# Mutations in a minibinder against an AIG2-like domain protein

The target was a gamma-glutamylcyclotransferase AIG2-like domain-containing protein from Actinomycetes.

Target sequence: MEHLFSYGTLRLASVQRGTFGAELPTRDDALPGFRLGMLTITDPHVIALSGSDQHPILEATDDPTDRVAGSVLDLTPEQLAAADAYEVADYVRVAVTLASGTPAWVYVAAR

Starting binder, 86 residues: MKSSKEKFLELVKASDEIIEGLKELRRNGILSFEDRVGLQDGRARLYEMIYDMIEENDYSDENLKKLKEFLEIFKIVIEEKKRENQ

All structures and binding outcomes described here were computed, not measured.

## Asp41Phe

The complex between the target and the Asp41Phe variant was predicted to be tighter than the starting complex. In binder helix 2, Asp41 had hydrogen-bonded to target Ser50 and His55. Phenylalanine gave up those bonds and packed against both residues and target Thr9, while binder Val37 lost contact with target His55. The site may suit an uncharged side chain, since hydrogen bonds do not always repay the cost of stripping water from a carboxylate. This candidate became the best design so far.

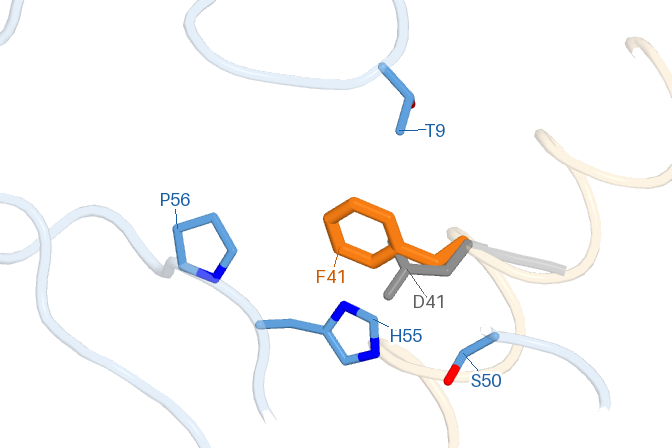
Asp41Phe, with the old side chain in gray, the new one in orange, and target Thr9, Ser50, His55 and Pro56 in blue. Only one of the repeated predictions is pictured each time, with dashes for its possible hydrogen bonds; some don't hold up in repeat predictions, and the text doesn't count them.

## Glu34Met

Compared with the best design so far, the binder carrying Glu34Met showed essentially no change in predicted affinity. Glu34, in binder helix 2, had rested on target Leu39. Methionine kept that contact and also reached target Ile41, but the added hydrophobic packing brought no evident benefit, and the mutation was not retained.

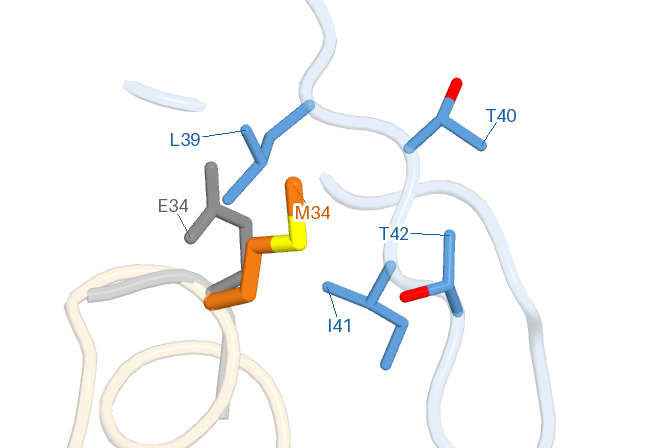
Glu34Met beside target Leu39, Thr40, Ile41 and Thr42.

## Phe41Asp/Tyr51Asn

Carrying Phe41Asp/Tyr51Asn, the binder was expected to attach less firmly than the best design so far. Binder Asp41 recovered its hydrogen bonds to target Ser50 and His55 but did not reach Thr9. Farther along helix 2, binder Tyr51 had lain against target Ser14, Arg17 and Gly18, whereas asparagine touched Ser14 and hydrogen-bonded to Arg17. Reversing the earlier gain could account for the loss, so the effect of Tyr51Asn remained unresolved. The pair was dropped.

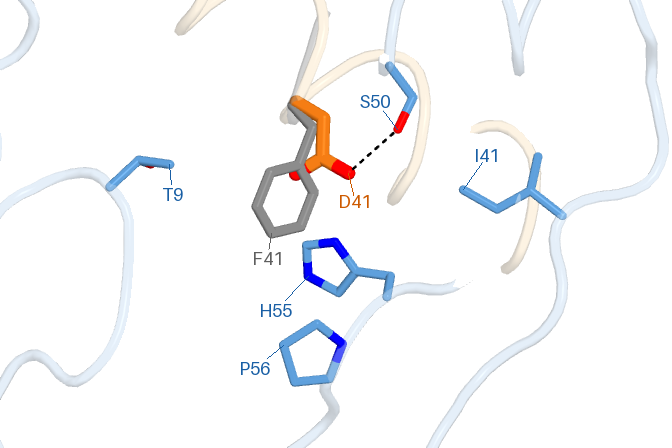
Phe41Asp among target Thr9, Ile41, Ser50, His55 and Pro56.

## Phe70Tyr

Against the best design so far, the Phe70Tyr variant roughly tied on modelled affinity. Both rings packed from binder helix 3 onto target Leu49, and the tyrosine hydroxyl added a hydrogen bond to that residue's backbone. Binder Arg45 meanwhile stopped packing against the same leucine, possibly offsetting the new bond. Phe70 stayed in the binder.

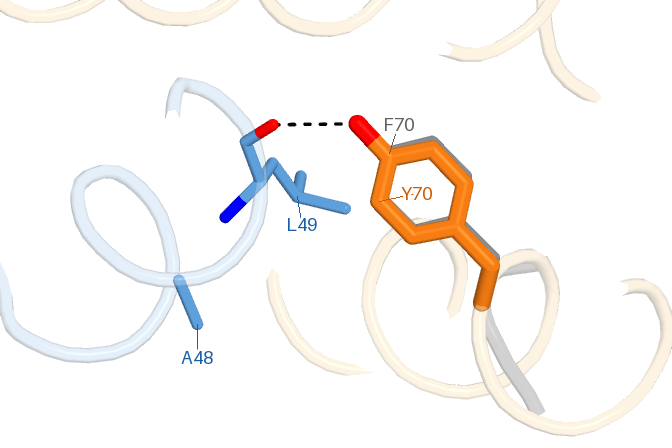
Phe70Tyr next to target Ala48 and Leu49.

## Glu55Ala

Glu55Ala was predicted to be about neutral for binding. Alanine removed a salt bridge between binder helix 2 and target Arg17 and made no lasting contact of its own. Elsewhere, binder Gln40 gained a hydrogen bond to target Glu87. The glutamate's bridge appeared dispensable, as ion pairs exposed to water often are. The mutation was not kept.

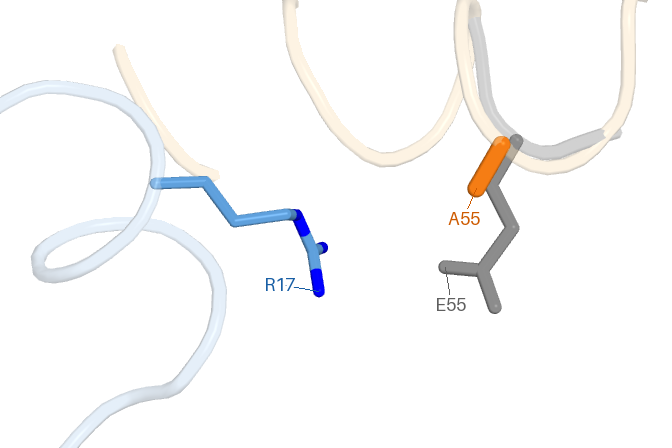
Glu55Ala opposite target Arg17.

## Glu55Thr

The Glu55Thr candidate was computed to bind about as strongly as the best design so far. Threonine only grazed target Arg17, so the salt bridge was again lost without apparent cost. Among other small shifts, the bond between binder Gln40 and target Glu87 appeared here too. The binder kept Glu55.

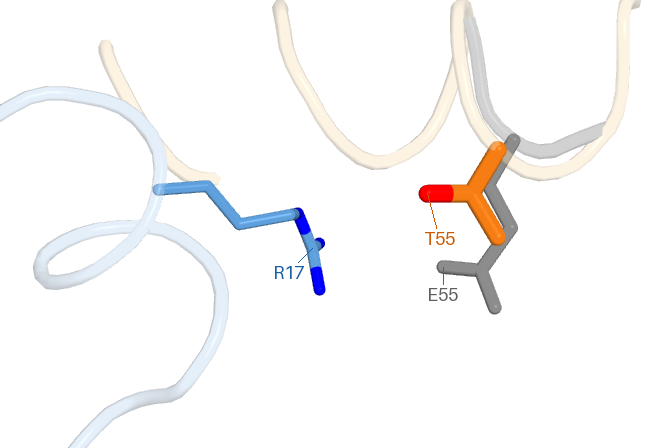
Glu55Thr with target Arg17.

## Gly42His

The complex with the Gly42His variant was predicted to be far weaker than that with the best design so far. Gly42, in binder helix 2, had made only glancing contact with target Leu49 and Ser50. The variant could not be placed reliably on the target, so its contacts were unknown. A plausible inference was that glycine allowed a close approach that left no room for an imidazole ring. The mutation was rejected.

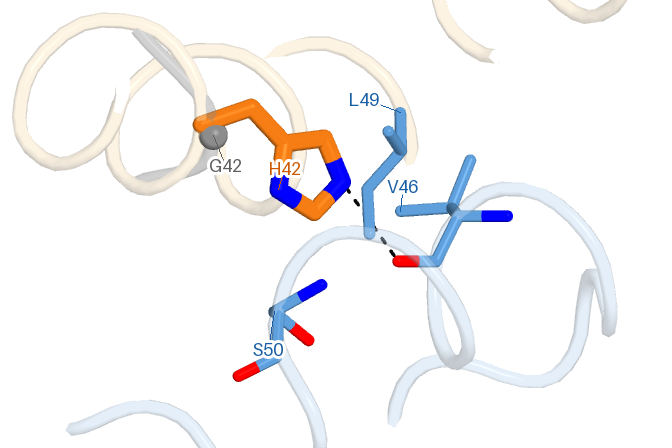
Gly42His near target Val46, Leu49 and Ser50.

## Phe33Asp

Relative to the best design so far, the binder carrying Phe33Asp showed a loss of predicted affinity. Phe33, in binder helix 2, had covered a hydrophobic patch formed by target Leu39, Ile57 and Ala109, of which aspartate reached only Leu39. A short, charged side chain was probably a poor match for this surface, and contacts gained elsewhere did not compensate. The candidate was discarded.

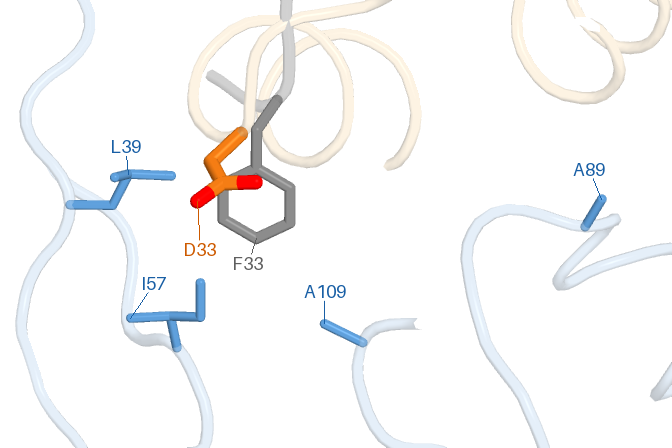
Phe33Asp with target Leu39, Ile57, Ala89 and Ala109.

## Arg36Val/Phe41Asn

With Arg36Val/Phe41Asn, the binder was expected to attach about as firmly as the best design so far. In helix 2, binder Val36 still touched target Asp90 but lacked arginine's salt bridge to it and its contact with Ala89. Binder Asn41 packed against target Ser50 and His55 without reaching Thr9. Either a neutral amide served nearly as well as phenylalanine, or a gain at position 36 masked a loss at 41. Neither mutation was carried forward.

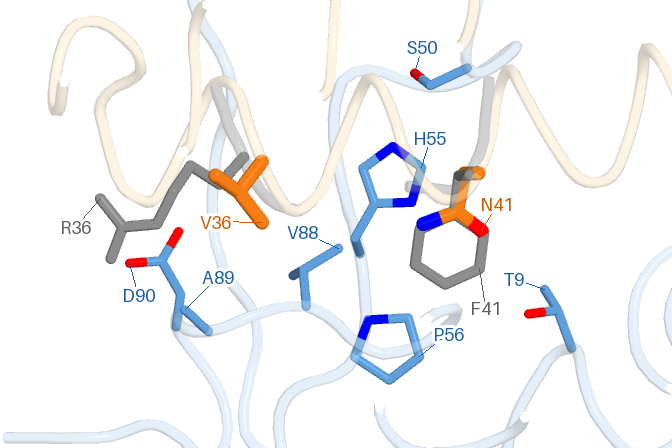
Arg36Val and Phe41Asn with target Thr9, Ser50, His55, Ala89 and Asp90.

## Gln40Asn/Ala44Phe

The Gln40Asn/Ala44Phe variant lost heavily to the best design so far on modelled affinity. Gln40, in binder helix 2, had hydrogen-bonded to the backbone of target Tyr86 and Val88. The shorter asparagine lost those bonds and touched target Tyr91 instead. One turn along, binder Phe44 kept alanine's contact with target Thr9 and added Tyr86, while binder Phe41 and Arg43 lost their respective packing on these residues. Lost backbone bonds, crowding or both could have been responsible, and the pair was rejected.

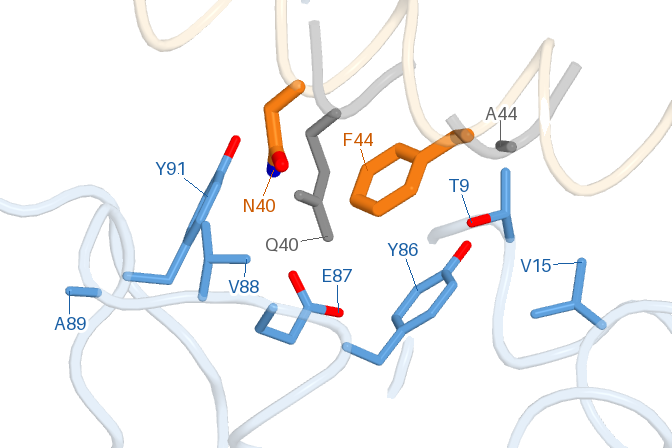
Gln40Asn and Ala44Phe with target Thr9, Tyr86, Glu87, Val88 and Tyr91.

## Glu55Asp

Glu55Asp was a predicted gain for binding. Aspartate preserved the salt bridge to target Arg17, and binder Gln40 gained a hydrogen bond to target Glu87. That bond had also accompanied alanine and threonine at position 55 without benefit, so the contacts did not explain the gain. The shorter acid may have formed its bridge at a lower cost in flexibility. This candidate, which also carried Asp41Phe, became the best design so far.

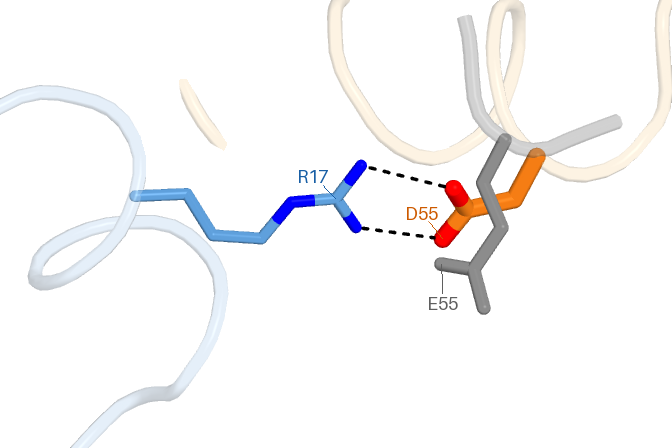
Glu55Asp facing target Arg17.

## Arg36Ala/Arg43Ile

The Arg36Ala/Arg43Ile candidate was computed to bind more strongly than the best design so far. In helix 2, binder Ala36 gave up the salt bridge to target Asp90 and sat against the target loop at Val88 and Ala89. Binder Ile43 lost arginine's hydrogen bond to the backbone of target Tyr86 and scarcely met the target.

In helix 1, binder Lys23 and Arg26 gained hydrogen bonds to the backbone of target Ala85 and Val88, respectively. Removing the long arginines may have let these neighbors settle against the target, although neither mutation could be credited alone. Both were carried forward.

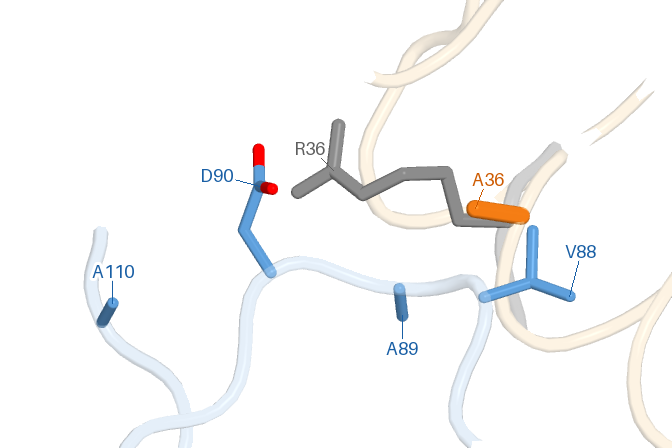
Arg36Ala beside target Val88, Ala89, Asp90 and Ala110.

## Glu34Pro/Glu72Asp

The modelled complex with the Glu34Pro/Glu72Asp variant was about as tight as that with the best design so far. Binder Pro34 touched target Leu39, as glutamate had, and position 72 in binder helix 3 made no persistent target contact with either acid. The pair was not adopted.

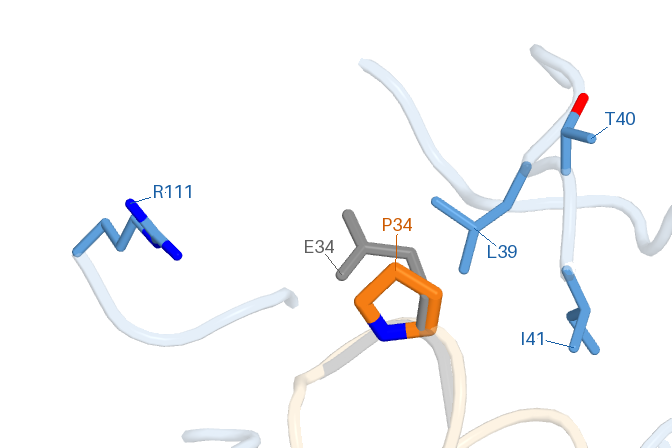
Glu34Pro near target Leu39, Thr40, Ile41 and Arg111.

## Glu34Pro

The binder carrying Glu34Pro alone showed no real change in predicted affinity from the best design so far. Contact with target Leu39 again persisted. Proline was probably tolerated because the position lay near the start of helix 2, where a backbone NH is not needed for helical hydrogen bonding. The mutation was set aside.

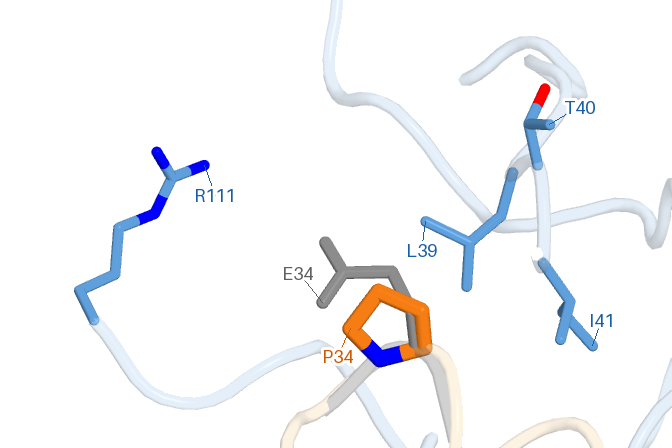
Glu34Pro with target Leu39, Thr40, Ile41 and Arg111.

## Arg26His

Carrying Arg26His, the binder was expected to attach with much the same firmness as the best design so far. From helix 1, histidine kept the hydrogen bond to the backbone of target Val88 and exchanged the salt bridge to target Asp90 for packing against Ala89 and Asp90. A full positive charge thus seemed unnecessary here. The binder retained Arg26.

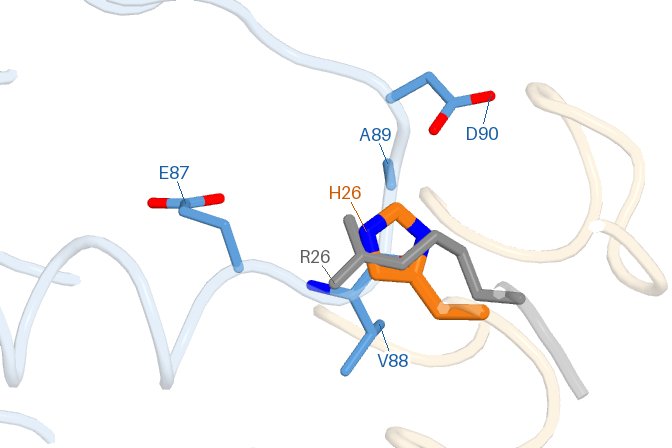
Arg26His alongside target Glu87, Val88, Ala89 and Asp90.

## Glu48Arg/Ile73Trp

Against the best design so far, the Glu48Arg/Ile73Trp variant lost by a wide margin on predicted affinity. Position 48 in binder helix 2 only brushed target Ser14 before and after. In helix 3, binder Ile73 had packed against target His45 and Leu49, whereas tryptophan lay on Ala48 and Leu49. Binder Ile76 also lost target His45, and binder Gln40 lost its bond to the backbone of target Tyr86. The bulky indole may have shifted the binder, but an effect of the charge reversal could not be excluded. Both mutations were dropped.

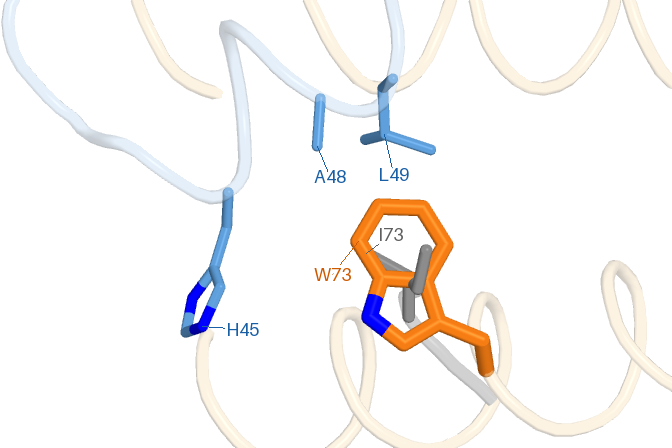
Ile73Trp with target His45, Ala48 and Leu49.

## Ala14Lys

Ala14Lys made little difference to computed binding. Neither alanine nor lysine at this position in binder helix 1 engaged the target consistently, and the interface contacts were unchanged. The mutation was not retained.

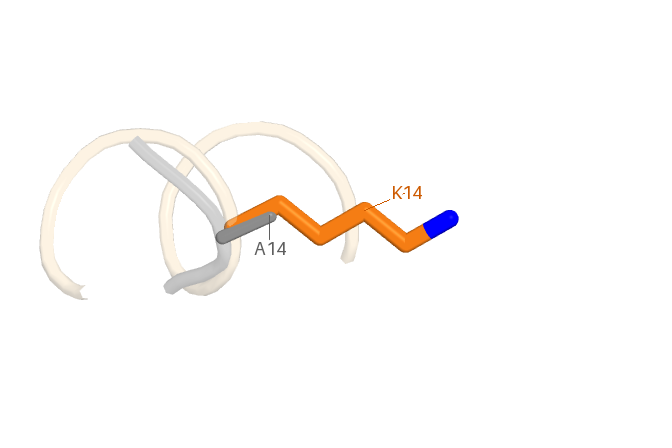
Ala14Lys, with no target residue near enough to be drawn.

## Glu34Asp

The Glu34Asp candidate was predicted to bind about as strongly as the best design so far. Aspartate maintained contact with target Leu39, and binder Glu80 gained packing against target His45. As with methionine and proline, the identity of binder residue 34 seemed to matter little, and glutamate stayed.

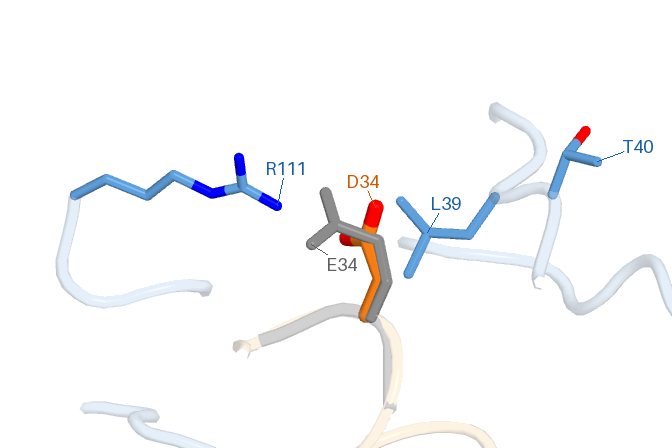
Glu34Asp next to target Leu39, Thr40 and Arg111.

## Asp35Phe

The complex with the Asp35Phe variant was predicted to be less tight than that with the best design so far. Asp35, in binder helix 2, had touched target Val46 and lain near the like charge of target Asp43. Phenylalanine removed that apparent repulsion and packed against both. However, binder Leu39 lost target Val46, binder Glu34 lost target Leu39, and binder Lys23 lost its bond to the backbone of target Ala85. Accommodating the ring may have cost more than the charge relief returned. The candidate was rejected.

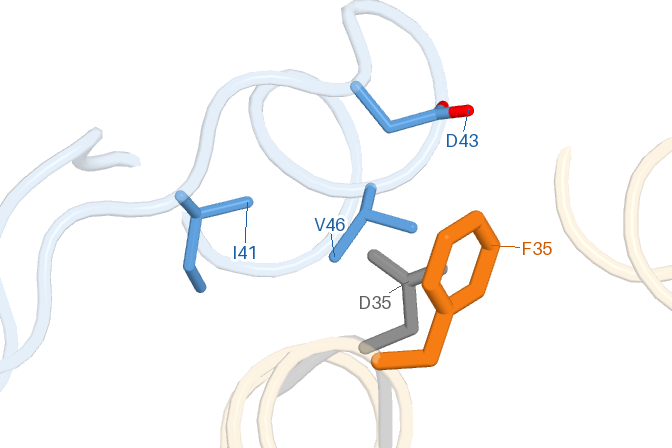
Asp35Phe among target Ile41, Asp43 and Val46.

## Arg36Ala/Asp41Phe/Arg43Ile/Glu55Asp

The best design overall carried Arg36Ala/Asp41Phe/Arg43Ile/Glu55Asp, all in helix 2. It was predicted to bind far more strongly than the starting binder, and its interface was modelled with confidence.

Final sequence: MKSSKEKFLELVKASDEIIEGLKELRRNGILSFEDAVGLQFGIARLYEMIYDMIDENDYSDENLKKLKEFLEIFKIVIEEKKRENQ

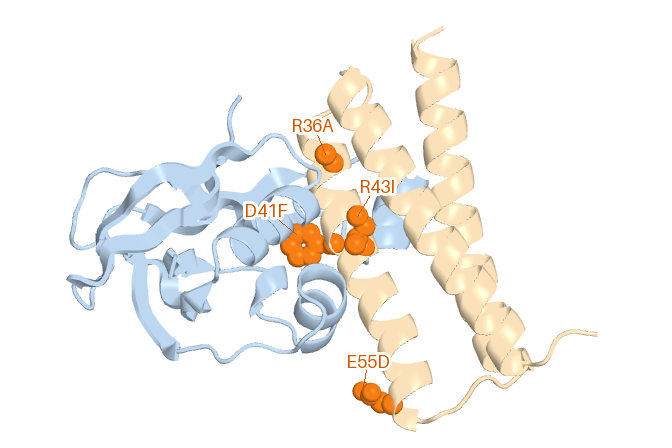
The whole final complex, with the target in pale blue, the binder in pale orange and the side chains that differ from the start as orange spheres.

## What the predictions favored

Binder helix 2 carried most of the interface. The predictions favored a large hydrophobic residue at 33, over target Leu39, Ile57 and Ala109, and phenylalanine over aspartate at 41, against target Thr9, Ser50 and His55, although asparagine remained a possibility there. They also favored keeping binder Gln40, bonded to the target backbone, together with a small residue at 44. Alanine at 36 and isoleucine at 43 were jointly preferred to arginines, and aspartate was the best residue tried at 55, opposite target Arg17.

On the flanks, binder Lys23 and Arg26 bonded to the target backbone, with histidine an adequate substitute at 26, and hydrophobic residues of helix 3 covered target His45, Val46 and Leu49. Binder positions 14, 34 and 70 tolerated the substitutions tried. The predictions argued against aspartate at 33, against bulky rings at 35 or in place of binder Gly42, and against the pairs Gln40Asn/Ala44Phe and Glu48Arg/Ile73Trp.